# Nanobody mutations against a DUF167 protein

The target was a DUF167 domain-containing protein from Chloroflexota, possibly a single domain of it.

Target sequence: MSEPRLHNGKKGAALTVRVVPGSEKDGIVAVLKDGTLKVGVQAQGEAVNNALLAFLAELFEVPVTKFEIVAGASGVDKLISVLDVDVQTVQEKVFARLQ

Starting nanobody: QVQLVESGGGLVQAGGSLRLSCAASGRTSSIKAYGWFRQAQGKEREFVATIIVPGGATYYTNSVKGRFTISRDDATNTVYLQMNSLKPEDTAIYYCAAQRGGFVISYDDAEEFDYWGQGTQVTVSS

Predicted starting complex, target first:
Amino acid sequence: MSEPRLHNGKKGAALTVRVVPGSEKDGIVAVLKDGTLKVGVQAQGEAVNNALLAFLAELFEVPVTKFEIVAGASGVDKLISVLDVDVQTVQEKVFARLQ
Amino acid sequence: QVQLVESGGGLVQAGGSLRLSCAASGRTSSIKAYGWFRQAQGKEREFVATIIVPGGATYYTNSVKGRFTISRDDATNTVYLQMNSLKPEDTAIYYCAAQRGGFVISYDDAEEFDYWGQGTQVTVSS
């Protein structure tokens, strides 16, 4: 069995996310027409960013320490960097959660 | 449907600077990221820098951090790579690339970029 190596694949990706604070539950709301991922979180205020990253980490099965909000920390439109992910796997996990 | 045209390459002494330009035309509204990749003779194409259109975040390969700056002019849809403190190991053909992408954008994987320019040669003499 080969060593688990991340060097052969994608090292990093960016997610374009719009968060909806104060939602009834944490979840994927939609993929918007421009490709942005709309995500609801129950948290409000200063807790929103942590709740969003925790949700994405669980969804993608990637440790939360691999995520960083690189733009939009104080707004609802966010650019989030994530390491050690496969783009196709991320897309599949999102689409499985949409109705 | 998207065309990318690089310019600004050339011969420069080590320690010098060059600014590459990439003019994007066509159906560019769907482009989520622009990147620069390079290929030295006998080597595989490697990631240099990427700028994400929404939000403008930038990513760099480690060997160019602090020396190269990627930027984009929204009005002209032109992407730049400012290259400072050039070293002989920076010698390569530099390619501009564009990625349509969805909500997830791979910023360092050439296979995920949909459109490519013809390349411009950068040669750094010692």

The site combined an exposed strand with a neighboring hydrophobic patch. The nanobody's CDR3 paired with the target's backbone at A14 and T16 and covered its V31, L37 and helical V87, V90 and V94, while CDR2 lay against target L79 and S81.

All structures and binding effects here were computed, not measured. Each candidate was built from and compared with the parent, the best design so far. Mutations are always in the nanobody, and numbering is sequential along each chain rather than by an antibody scheme.

## D109->G

D109 in CDR3 had no steady target contact. Replacing it with glycine left predicted affinity about the same. Glycine made no contact either, suggesting the acid contributed little here. The parent was kept.

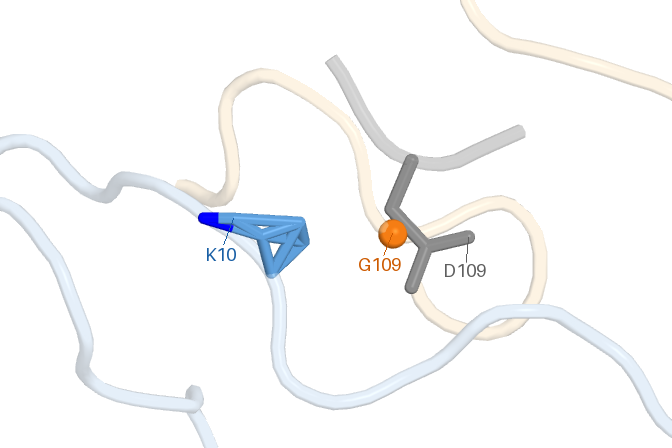
D109->G near target K10, with the old side chain gray, the new one orange and target residues blue. Here and below, any dashes link polar atoms that lie close in one sampled model; only those that persist from model to model count as bonds in the text.

## F103->V + Y107->N

In CDR3, F103 lay against target V31, L37, V90, Q91, V94 and F95, and Y107 against target G12 and A13. With valine and asparagine, predicted affinity fell sharply. No reliable pose emerged, perhaps because both hydrophobic contacts shrank at once.

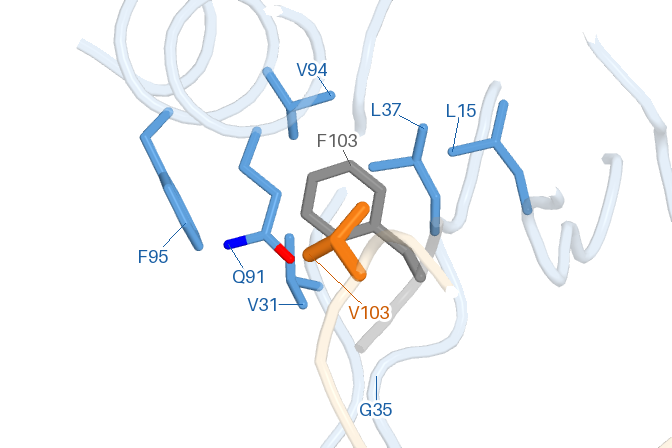
F103->V with target V31, L37, V94 and F95.

## I52->L

I52 in CDR2 touched target A14 and L79. Leucine made no real difference to predicted affinity and was not adopted. It retained only L79, which apparently sufficed.

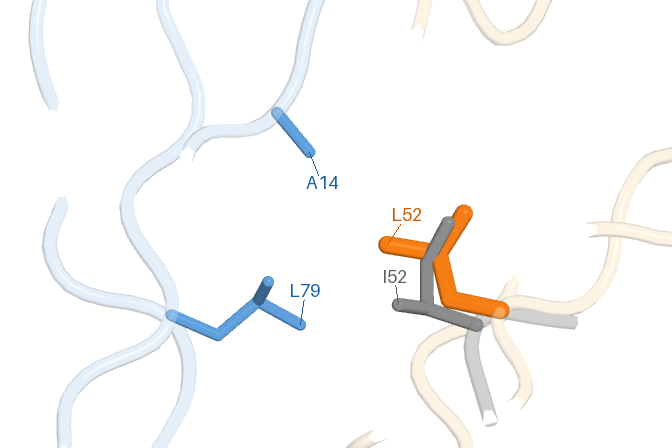
I52->L beside target A14 and L79.

## G55->K

G55 in CDR2 had no lasting contact with the target. Lysine was predicted to stabilize the complex and entered the parent. It formed no steady contact either, so the contacts did not explain the gain.

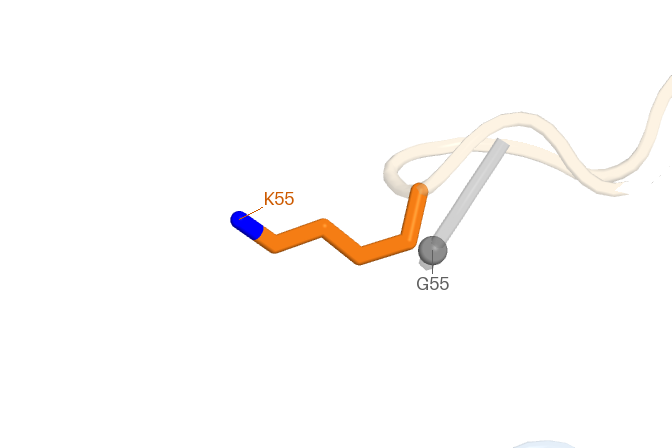
G55->K, with no target residue near enough to draw.

## D108->G + D109->L

D108 in CDR3 hydrogen-bonded to the backbone of target G12, while D109 was free. This pair was predicted to destabilize the complex greatly. G108 only grazed target H7 and G9, L109 grazed target K11, and nanobody N62 reached target N8. Both D108's bond and Y107's backbone bond to target G12 disappeared, which probably loosened this end of CDR3.

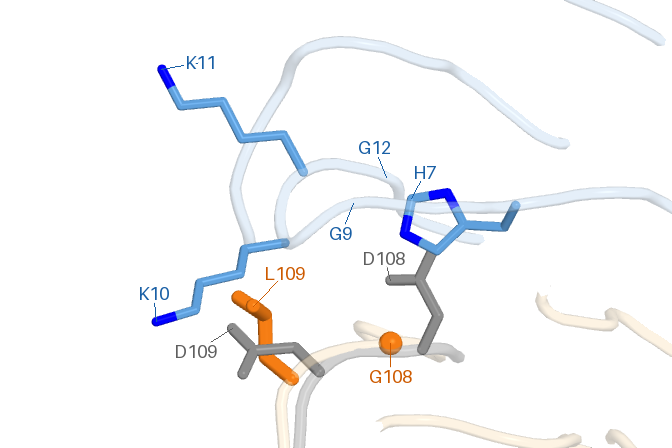
D108->G + D109->L beside target H7, G9, K11 and G12.

## G102->S

G102 in CDR3 brushed target G35. With serine, predicted affinity held level and the parent stayed. Serine added only a faint touch on target Q91, seemingly fitting without contributing.

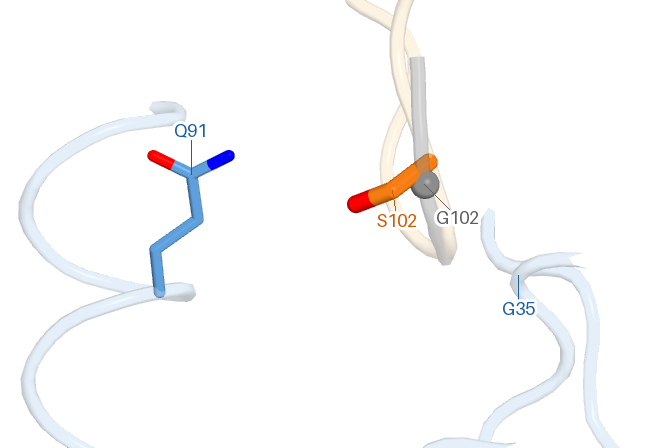
G102->S with target G35 and Q91.

## I105->F

I105 in CDR3 formed a backbone hydrogen bond with target A14. Phenylalanine lowered predicted affinity. The bond survived and the ring packed against A14, so lost contacts were not the evident cause. Isoleucine's branched side chain may have suited the strand-like backbone better.

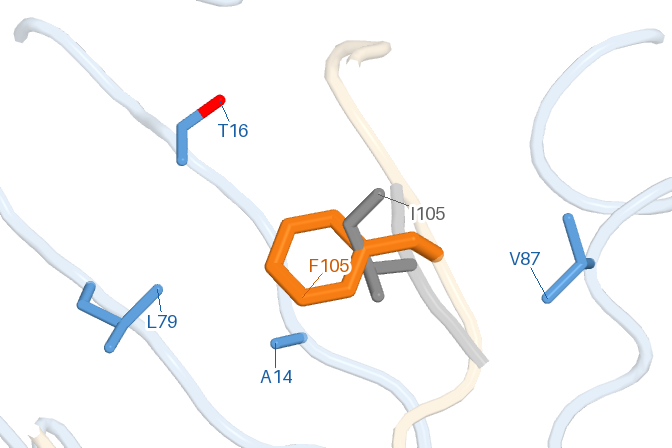
I105->F among target A14, T16, L79 and V87.

## F103->L + V104->N

F103 occupied the hydrophobic patch, and V104 nestled against target L15, V87, V90 and Q91. Predicted affinity dropped steeply with leucine and asparagine. The model found no dependable pose. Losing the ring and putting an amide among nonpolar side chains could both have contributed.

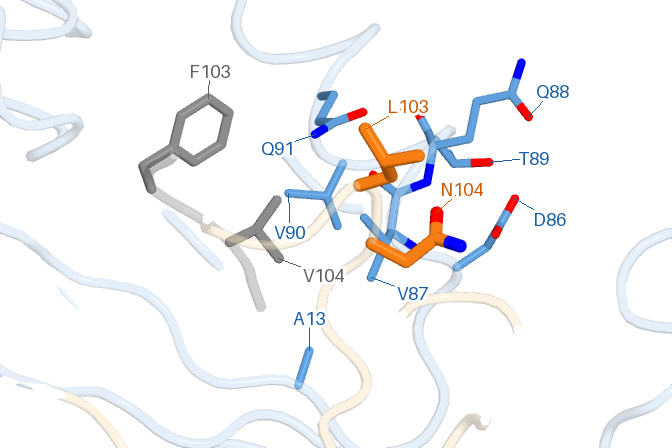
F103->L + V104->N overlaid on the parent's pose, with target V87, V90 and Q91.

## I52->T + A57->F + G102->D + Y107->S

I52 rested on target L79, A57 skimmed target V70 and L79, G102 brushed target G35, and Y107 covered target G12 and A13. Together, the mutations were predicted to destabilize the complex severely. The pose became uncertain, and no single mutation could be blamed.

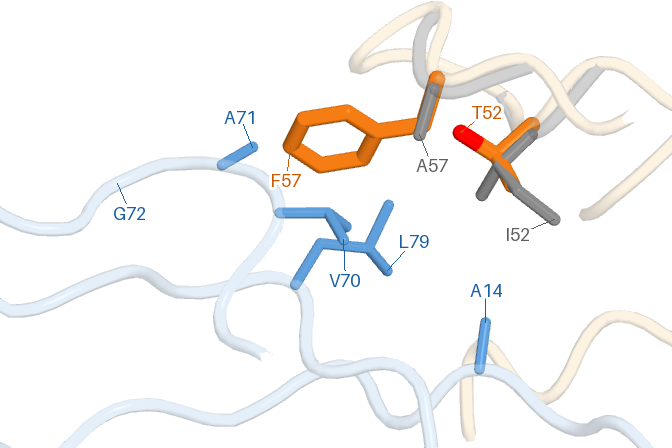
I52->T + A57->F overlaid on the parent's pose, with target A14, V70 and L79.

## I52->G

I52 packed against target L79. Removing its side chain caused a large fall in predicted affinity, leaving no trustworthy pose. Since leucine had been tolerated, the position appeared to need hydrophobic bulk more than an exact shape.

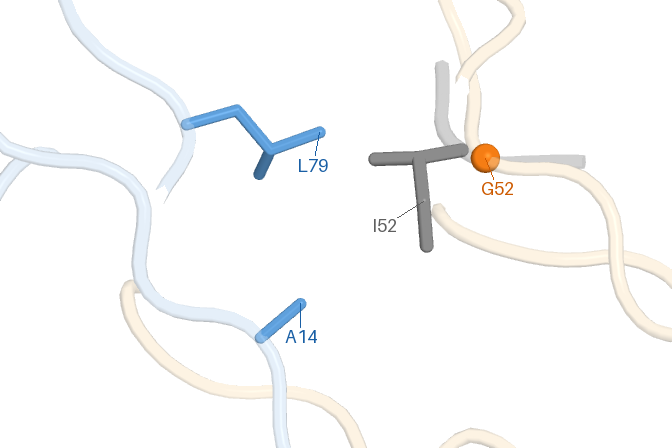
I52->G with target A14 and L79.

## Y59->F + G102->A + D108->Q + D109->Q

Y59 in CDR2 hydrogen-bonded to target S81, and D108 to the backbone of target G12. G102 brushed target G35, and D109 was free. Predicted affinity fell far below the parent's. F59 barely reached S81, A102 still brushed G35, Q108 bonded to target K10's backbone instead, and Q109 met target K11. The two lost hydrogen bonds were plausible causes, though neither was isolated.

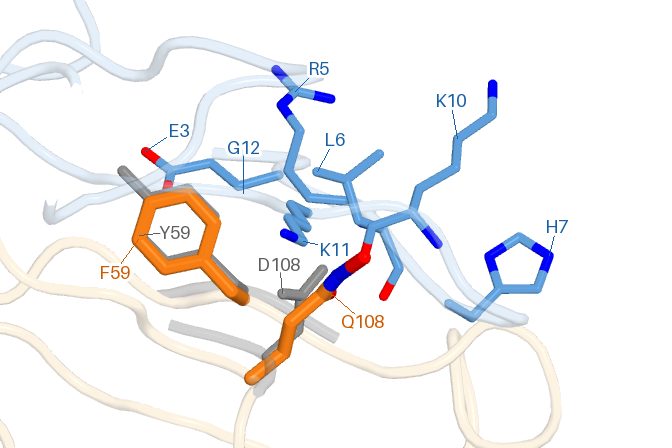
Y59->F + D108->Q with target L6, K10, K11 and G12.

## D108->N

D108 held the backbone of target G12. Asparagine raised predicted affinity and was carried forward. It bonded to the backbones of both K10 and G12 on the target and packed against K11. An amide can donate hydrogen bonds as well as accept them, and asparagine, unlike the longer glutamine, preserved aspartate's reach, which probably suited this loop.

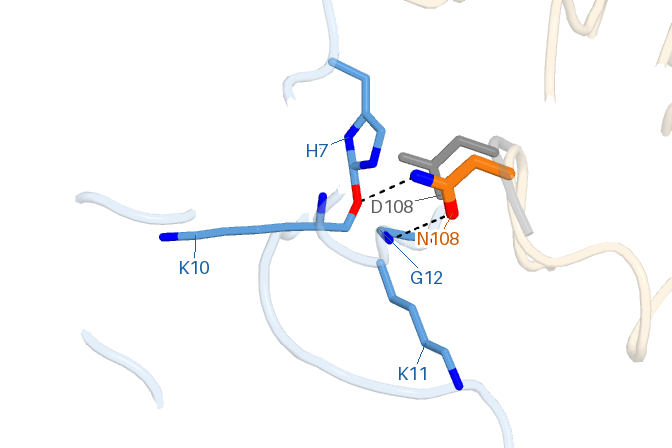
D108->N beside target K10, K11 and G12.

## A57->V + Y107->I

A57 skimmed target V70 and L79, while Y107 lay on target G12 and A13. The pair was predicted to stabilize the complex, and this candidate became the parent. V57 packed properly against V70 and L79. I107 kept the old contacts, including a backbone bond to G12, and added target L6. Nanobody F47 also reached L6, and Y59 reached target P4 and L6. Better hydrophobic packing was the likely reason, though the credit could not be divided.

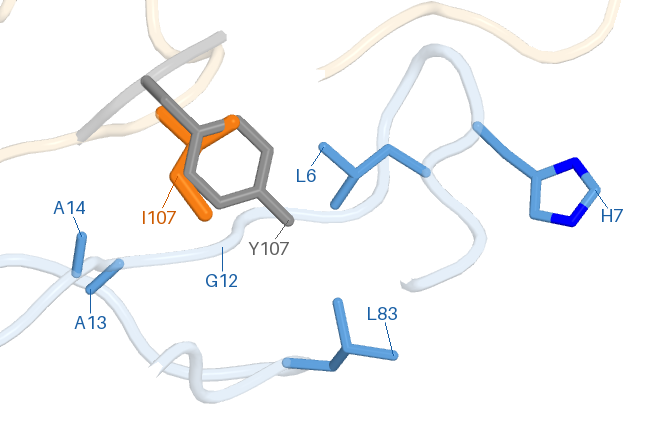
Y107->I with target L6, G12 and A13.

## I52->L in the updated parent

I52 still rested on target L79. Predicted affinity was essentially unchanged by leucine, so isoleucine stayed. The L79 contact persisted, and nanobody Y59 lost target P4 at no apparent cost.

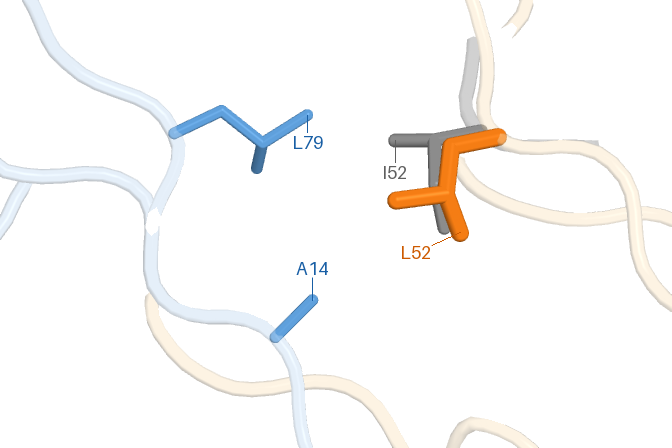
I52->L next to target A14 and L79.

## F103->M + S106->N

F103 filled the patch and made backbone bonds to target T16 and G35, while S106 grazed target G12 and V87. A strong destabilization of the complex was predicted. M103 kept only target V31, Q91 and V94, losing both bonds, and nanobody V104 lost target Q91. N106 touched as lightly as serine had. A poorly filled patch was a plausible cause, but asparagine could also have contributed.

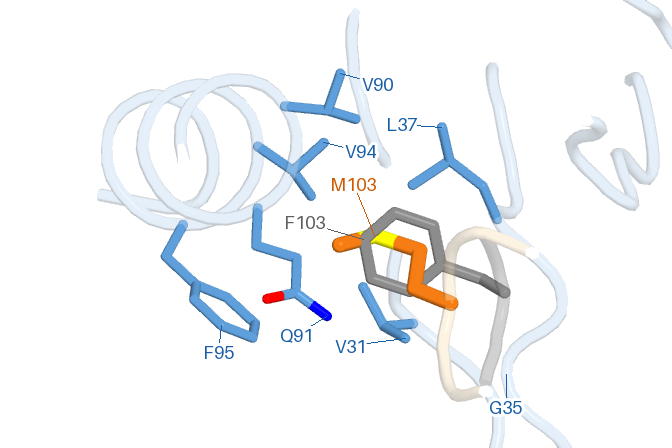
F103->M among target V31, L37, Q91 and V94.

## F103->Q

F103 contacted target L15, V31, L37, Q91, V94 and F95. With glutamine, predicted affinity fell. Q103 touched only target V31, G35 and L37, without the backbone bonds. Nanobody F47 and Y59 lost their contacts near the target's N-terminus, though Y60 and N62 gained some. A flexible polar chain probably replaced the ring poorly.

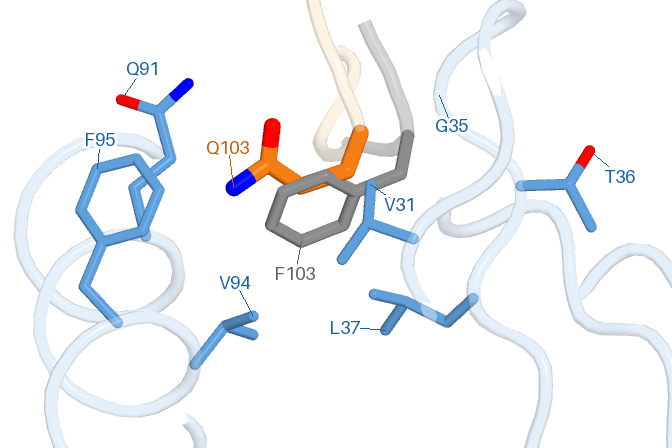
F103->Q with target V31, G35, L37 and V94.

## K55->A + G56->N + Y59->K + F103->Y

K55 grazed target A71 and L79, and G56 had no steady contact. Y59 touched target P4 and L6 and bonded to target S81, while F103 sat in the patch. Predicted affinity rose, and all four mutations were kept.

A55 and N56 made little or no contact. K59 retained target L6 and formed a salt bridge with target E68. Y103 packed against target L15, V31, T36, L37 and V94, keeping the T16 backbone bond. Nanobody R45 and N108 gained bonds to target N8 and H7, respectively, while K32 lost its bond to target D34 and I107 lost L6. The salt bridge, with a ring preserved at 103, may have explained the gain, but neither was tested alone.

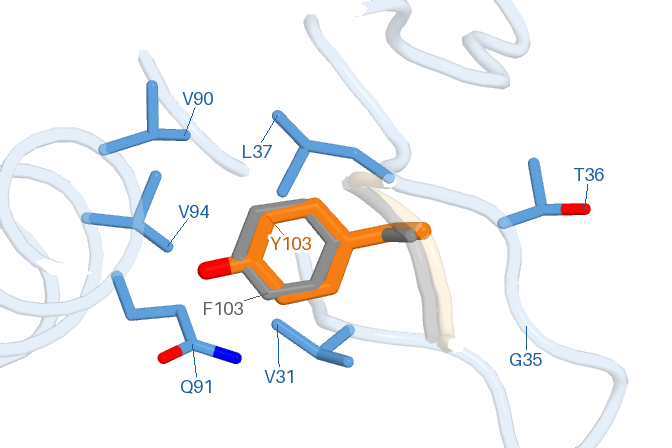
F103->Y with target V31, T36, L37 and V94.

## K32->L

K32 in CDR1 lightly touched target D34 and G35. Leucine was predicted to destabilize the complex and was dropped. It made no steady contact, and nanobody Y103 lost target L15, although N108 gained target L6. Lysine may have offered a useful charge near the acidic D34.

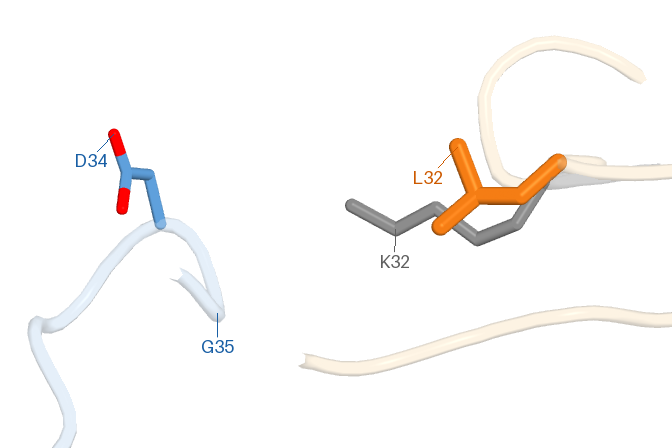
K32->L near target D34 and G35.

## The resulting design

The best design was the K55->A + G56->N + Y59->K + F103->Y candidate.

Final sequence: QVQLVESGGGLVQAGGSLRLSCAASGRTSSIKAYGWFRQAQGKEREFVATIIVPANVTKYTNSVKGRFTISRDDATNTVYLQMNSLKPEDTAIYYCAAQRGGYVISINDAEEFDYWGQGTQVTVSS

Relative to the start, it carried G55->A + G56->N + A57->V + Y59->K + F103->Y + Y107->I + D108->N. Its predicted affinity was far higher, and its interface was modelled with confidence. Further contacts included framework residues along the target's N-terminal loop and salt bridges from nanobody K65 and D109 to target E3 and K11, respectively.

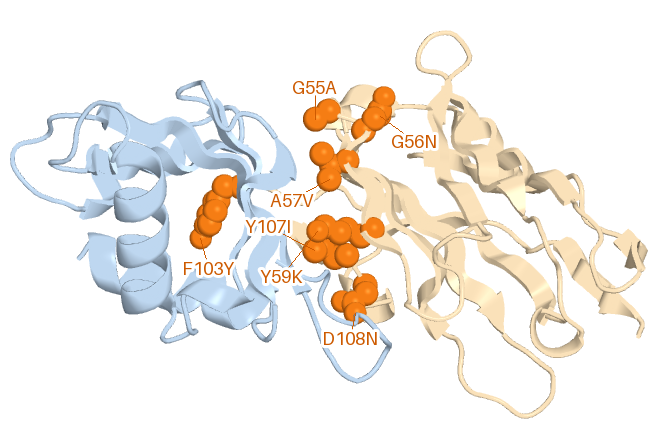
The final complex, with the target pale blue, the nanobody pale orange and side chains differing from the start as orange spheres.

## What the predictions favored

The predictions favored a CDR3 paired with the target's backbone at G12, A14 and T16. It was best served by an aromatic ring at 103 in the hydrophobic patch, valine at 104 against the helix, isoleucines at 105 and 107, and asparagine at 108 bonding to the target's loop backbone.

In CDR2, they favored isoleucine or leucine at 52 against target L79. Valine at 57 and a lysine at 59 facing target E68 also featured, though each arrived with other mutations.

Single mutations argued against glycine at 52, glutamine at 103, phenylalanine at 105 and leucine at 32. Combinations cautioned, less directly, against nonaromatic residues at 103, small polar ones at 104 or 107, and giving up the bond from 108 to target G12.